# Reading a minibinder's interface with a YlxP-like protein

The starting design was a helical, 87-residue minibinder lying against the β-strands of its target, a YlxP-like protein from Natranaerobiales (possibly just one domain of it). The structures and every effect reported here came from computational prediction, not from measurement.

Target sequence: MEVGILEIDISIGGIRSLKEKRKILKSTITRLKNKFNLSVAEVGYHDKWQRATLGVAAVSTDKRYLDKILQKSIDMLEKEGHFELIDYQMYFW

Starting design: MESSSIDEQELEDQVAEYFVEALVELRKMEKKGSSVSELVEFLKKIVKEFREFFPKFEGNPELKKQAYEMLEFLEKMLKKLEEEEKQ

Predicted complex (target, then binder):
Amino acid sequence: MEVGILEIDISIGGIRSLKEKRKILKSTITRLKNKFNLSVAEVGYHDKWQRATLGVAAVSTDKRYLDKILQKSIDMLEKEGHFELIDYQMYFW
Amino acid sequence: MESSSIDEQELEDQVAEYFVEALVELRKMEKKGSSVSELVEFLKKIVKEFREFFPKFEGNPELKKQAYEMLEFLEKMLKKLEEEEKQ
Repeated sequence: MEVGILEIDISIGGIRSLKEKRKILKSTITRLKNKFNLSVAEVGYHDKWQRATLGVAAVSTDKRYLDKILQKSIDMLEKEGHFELIDYQMYFW
Repeated sequence: MESSSIDEQELEDQVAEYFVEALVELRKMEKKGSSVSELVEFLKKIVKEFREFFPKFEGNPELKKQAYEMLEFLEKMLKKLEEEEKQ
């Protein structure tokens, strides 16, 4: 049993409130969960409306599968019109 | 009941969020050079709190199965770190 972790720092444009941030993040988190069957949460910058850190986790016996789905999560986020990816870190246990 | 169904989605979200947050924090502690003892104490707290969710999983066998897999991973990690602490 292995776990893959992805931490993603993003900048969020075109919003002016935490309420708008929450709507965008909730929609994005839901899509990630549904498309890839991942555990996803906001883990940083909760009180900033133009920033967020998303945490993504997946559990599998197949590390190559974990790497693949975490990479696809990054690709999905890069396509989102509201986001600019600042940085990310991927690691496995 | 429809209200149960809504509560189950919220519970699933809470479990996922808790698991992700715990792992991210554990990684941050490792990168800061936290001692093995500090990591052990953190994981003990996480395992204890994760077990407190289990009564809420009653009636949702799929979520319960997922939560067991998460807990099993956390307990394995804790055991490994405890062996290192005894080093």

Binder helix 1 made most of the contact. Its A16, F19, V20, L23 and V24 covered a strand surface that included target I5, S39, A41, V43, A57 and V59, while its D13 formed a salt bridge with target K33. Binder L23, L26 and R27, joined by F73 and M77 from helix 3, gathered around target W93. All substitutions below are in the binder.

## 1. E62→Q

Set against the starting design, the E62→Q mutant was indistinguishable in predicted binding. Neither side chain at this helix 3 position kept steady contact with the target, so removing the charge probably had little to act on. E62 stayed.

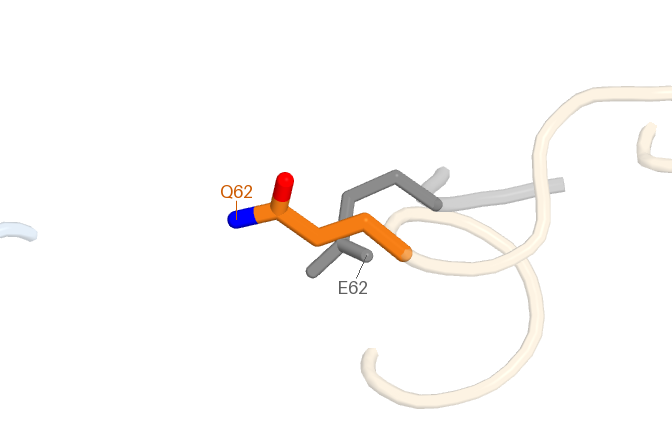
E62→Q, with no target residue near enough to draw; close-ups show the old side chain in gray, the new in orange and target residues in blue. Dashes in these pictures mark polar contacts in a single prediction; the text follows the consensus of the predictions, so the two can differ.

## 2. M70→Q

The M70→Q mutant showed better predicted binding. In helix 3, methionine had only grazed target S39, whereas glutamine hydrogen-bonded to it. An amide is a natural partner for a serine hydroxyl, which may explain the gain. Binder F19 also picked up target V3, and binder E69 reached target M1. This became the best design so far.

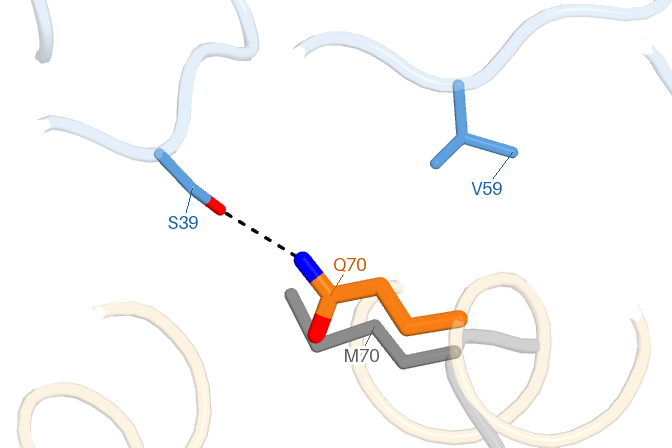
M70→Q with target S39 and V59.

## 3. E69→S

With E69→S, the modelled grip on the target stayed as it was. The helix 3 glutamate had rested against target M1, while the shorter serine just brushed M1 and V59. That contact apparently mattered little, and E69 was retained.

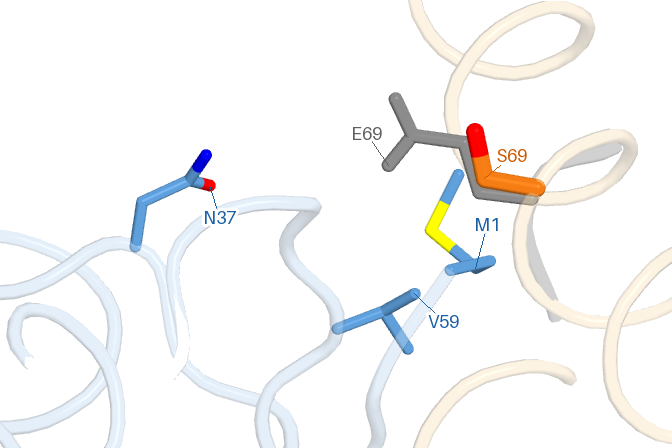
E69→S with target M1, N37 and V59.

## 4. V20→L

For V20→L, the computed verdict was worse. Valine sat in the middle of helix 1, over target S39, V40, A41 and G55. Leucine kept those neighbours and added V56 and A57, but binder E69 lost target M1. A larger side chain may have propped the helix off this closely fitted spot, so touching more residues need not mean fitting better. V20 stayed.

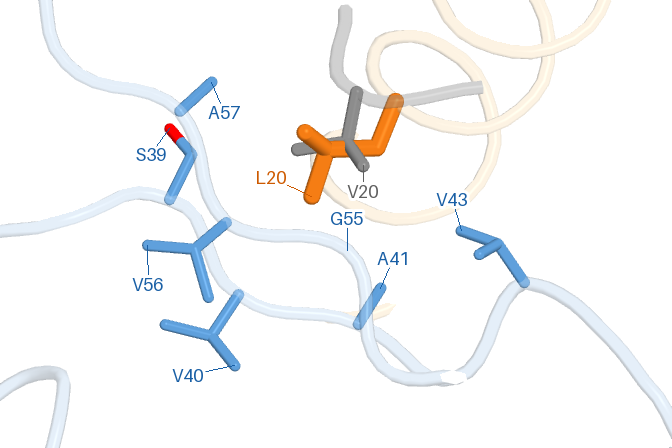
V20→L with target S39, V40, A41, G55 and their neighbours.

## 5. A16→L and L26→I

Predicted affinity for the A16→L, L26→I mutant dropped sharply. No reliable bound arrangement emerged, leaving no new contacts to inspect. In helix 1, A16 had lain against target S39 and L26 against target W93. Leucine could have crowded the first site, or β-branched isoleucine could have disturbed the second. The effects could not be separated, and neither was kept.

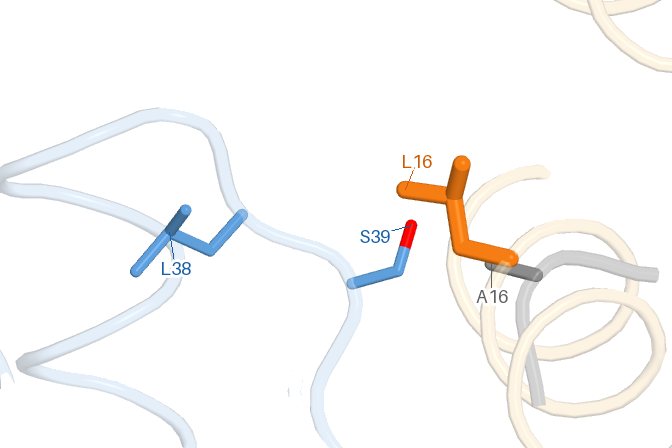
A16→L with target L38 and S39.

## 6. V20→E and K31→L

Compared with the best design so far, the V20→E, K31→L mutant was far inferior in predicted binding, and its placement on the target was uncertain. Glutamate put a charge where valine had covered the uncharged patch around target A41 and G55. Further along helix 1, leucine could not replace K31's hydrogen bond to target Q89. Either might have been costly, and both were discarded.

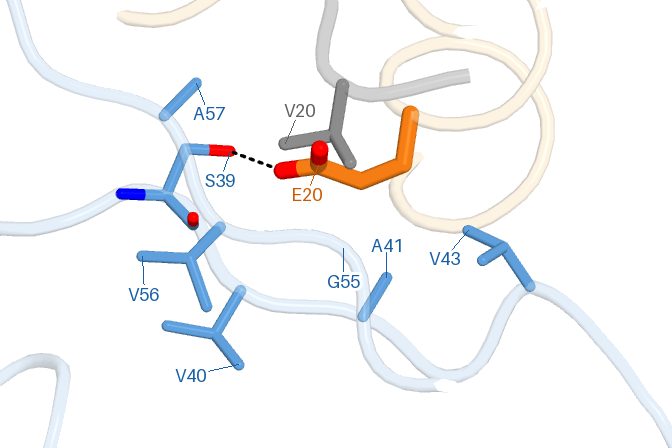
V20→E with target S39, V40, A41, G55 and nearby residues.

## 7. A16→Y

The A16→Y mutant showed poorer predicted binding. Tyrosine lay against target S39 just as alanine had, gaining no new partner, while binder F19 lost target V3. Together with mutant 5, this suggested that position 16 had little room for bulk. Alanine remained.

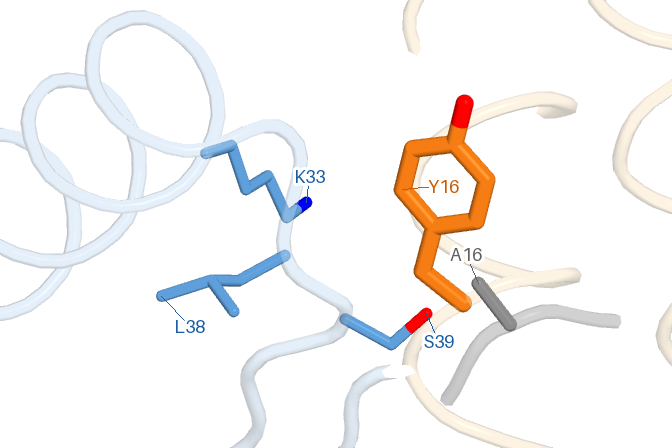
A16→Y with target K33, L38 and S39.

## 8. E21→Q and F73→Y

Introducing E21→Q and F73→Y loosened the modelled grip. At position 21 in helix 1, a faint touch on target E42 and V43 became firmer contact with V43. In helix 3, F73 had nestled against target V3 and W93; tyrosine met M1, E2 and V3 and hydrogen-bonded to the W93 backbone. Binder E69 lost target M1. The new hydrogen bond did not make the pair worthwhile, and neither was carried forward.

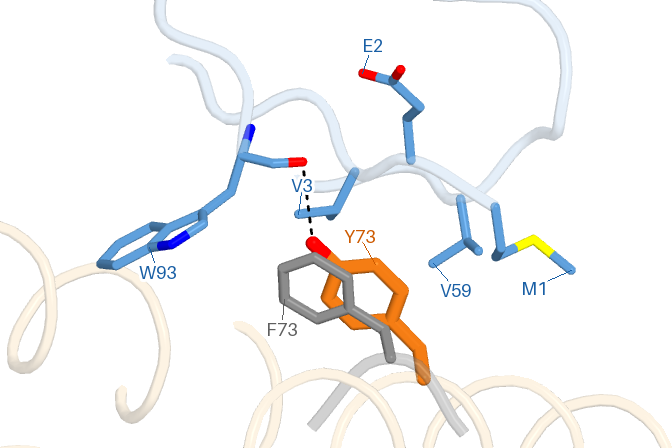
F73→Y with target M1, E2, V3, V59 and W93.

## 9. F19→L

For F19→L, the prediction was far worse. The model could no longer dock the binder with confidence. The helix 1 phenylalanine had spanned target V3, A57 and V59, a hydrophobic patch well suited to a broad ring. Leucine is also hydrophobic but probably could not fill that space. F19 was kept.

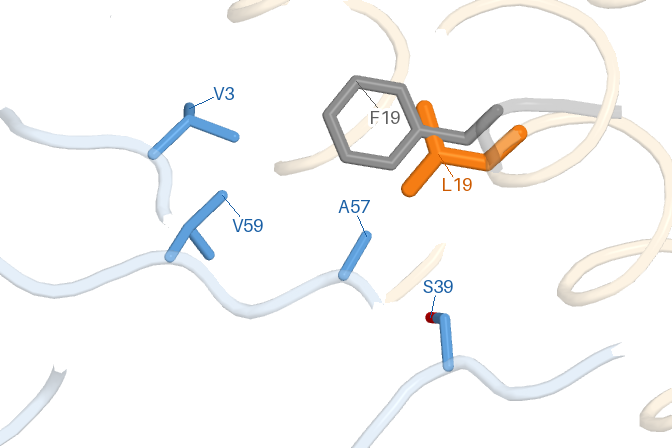
F19→L with target V3, S39, A57 and V59.

## 10. E21→Q

Predicted affinity stayed about the same with E21→Q alone. Both side chains merely skimmed target E42 and V43, and binder E69 again lost target M1. This pointed to F73→Y as the likelier liability in mutant 8, perhaps because its hydroxyl was awkward to accommodate in a largely nonpolar site. The best design so far was unchanged.

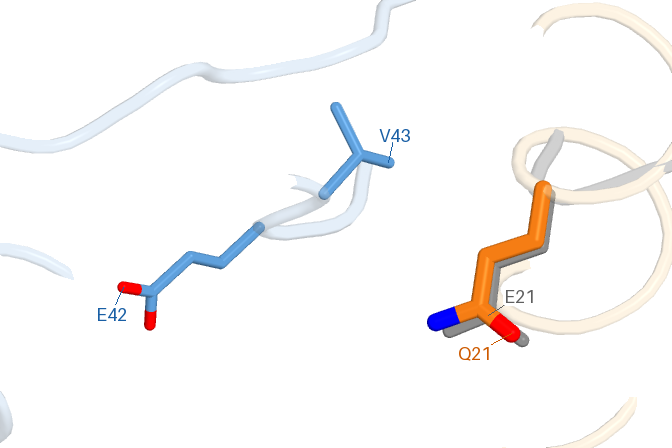
E21→Q with target E42 and V43.

## 11. L23→V

The L23→V mutant could not be told apart from the best design so far in predicted binding. Valine preserved this helix 1 position's contacts with target I5 and W93, and binder D13 gained a salt bridge to target K26. A smaller hydrophobic residue seemed adequate but brought no advantage, so L23 stayed.

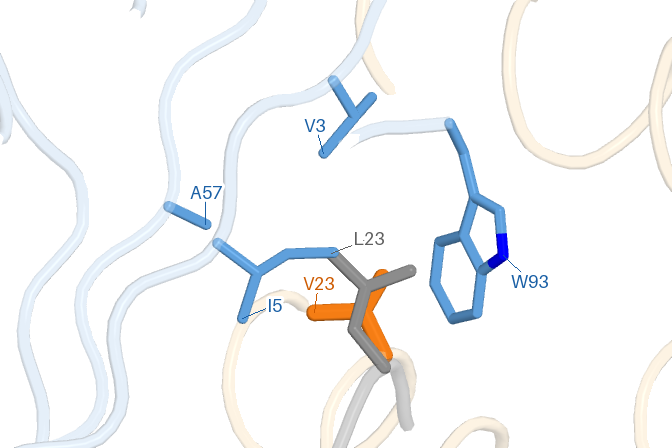
L23→V with target V3, I5, A57 and W93.

## 12. Q66→M

The Q66→M mutant showed better computed binding. The helix 3 glutamine had hydrogen-bonded to target S39, while methionine only lightly touched N37 and S39. These contacts do not explain the gain, though a second amide near S39 may have been redundant beside binder Q70. M66 joined Q70 in the best design so far.

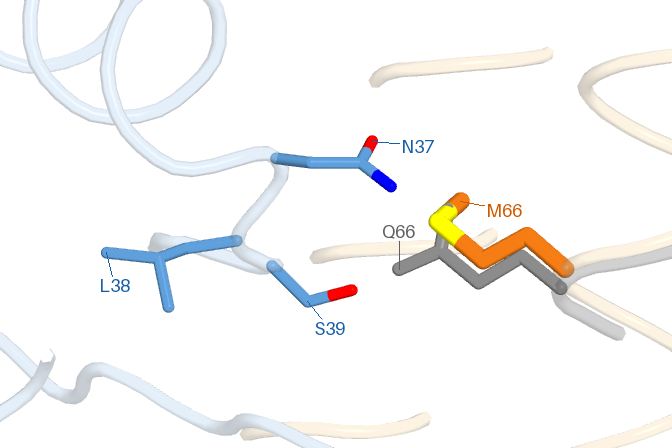
Q66→M with target N37, L38 and S39.

## 13. V24→H

The V24→H substitution loosened the predicted hold. In helix 1, valine had fitted against target I5, E7 and V43. Histidine hydrogen-bonded to E7 and kept V43 but gave up I5. Binder L23 also lost its contact with target V3, and binder E30 its hydrogen bond to target W93. The polar ring seemed a poor trade for hydrophobic packing, and it was dropped.

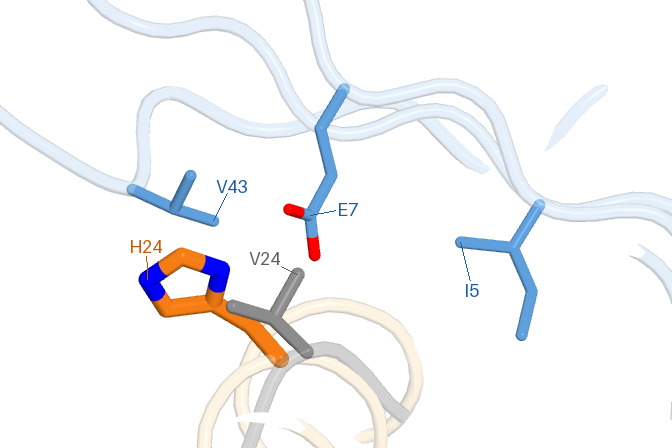
V24→H with target I5, E7 and V43.

## 14. E12→S

For E12→S, the computed verdict was no real difference. Both side chains at this helix 1 position made only glancing contact with target K33. The glutamate's charge apparently contributed little despite the nearby lysine. E12 was left in place.

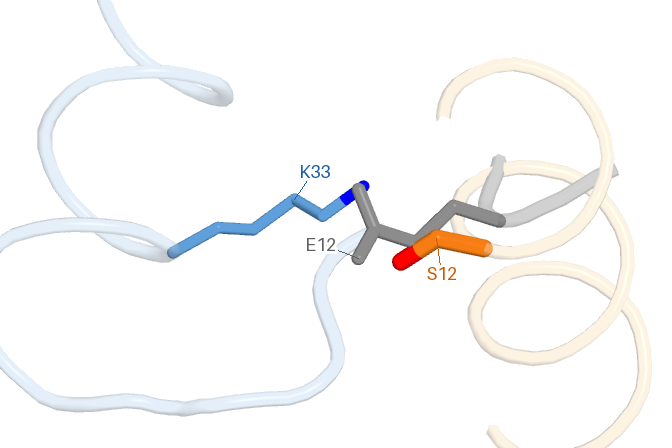
E12→S with target K33.

## 15. E21→I and F73→W

Predicted affinity for the E21→I, F73→W mutant went up. Isoleucine only brushed target V43, while tryptophan kept phenylalanine's contacts with V3 and W93 and added M1. Unlike tyrosine, it offered more ring surface without a hydroxyl, a plausible benefit. However, isoleucine also removed a negative charge near target E42, and neither substitution was tested alone. Both entered the best design so far.

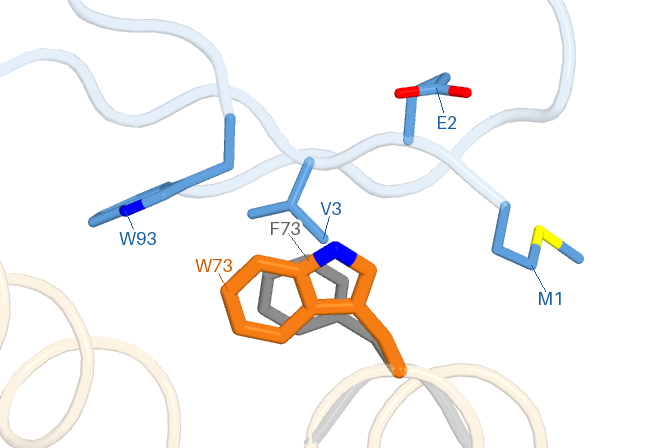
F73→W with target M1, E2, V3 and W93.

## 16. V24→L

Against the best design so far, the V24→L mutant was superior in predicted binding. Leucine met the same target residues as valine (I5, E7 and V43), although binder V20 lost target V40. It may have filled the site more completely while, unlike histidine, staying nonpolar, and it also suits a helix better than valine. It was kept.

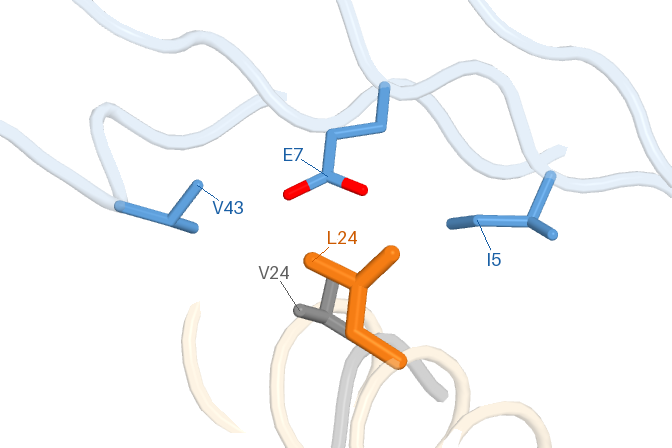
V24→L with target I5, E7 and V43.

## What this target wants from a binder

The best design overall carried E21→I, V24→L, Q66→M, M70→Q and F73→W. Its predicted binding was far better than the start's, with a confidently modelled interface.

Final design: MESSSIDEQELEDQVAEYFVIALLELRKMEKKGSSVSELVEFLKKIVKEFREFFPKFEGNPELKKMAYEQLEWLEKMLKKLEEEEKQ

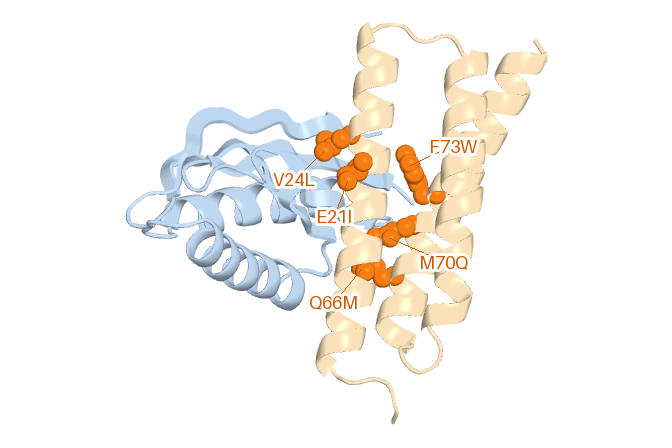
The final complex, with the target in pale blue, the binder in pale orange and side chains that differ from the start as orange spheres.

The predictions favored a hydrophobic helix 1 face matched in size to the target's strands. That meant small binder A16 and V20 over target S39, A41 and G55, aromatic F19 over V3, A57 and V59, leucine or valine at position 23, and L24 against I5 and V43.

In helix 3, they favored Q70 as a polar partner for target S39, methionine at position 66, and W73 (tested only with I21) beside target V3 and W93. Binder L26, R27, E30 and M77 also contacted W93, and D13 paired with target K33, but their individual contributions were not isolated. Positions 12, 62 and 69 tolerated the substitutions tried.

The predictions argued against extra bulk at 16 or 20, shrinking F19, histidine at 24, and probably tyrosine at 73 or a charge at 20. On this surface, a close nonpolar fit was generally a better guide than an added hydrogen bond.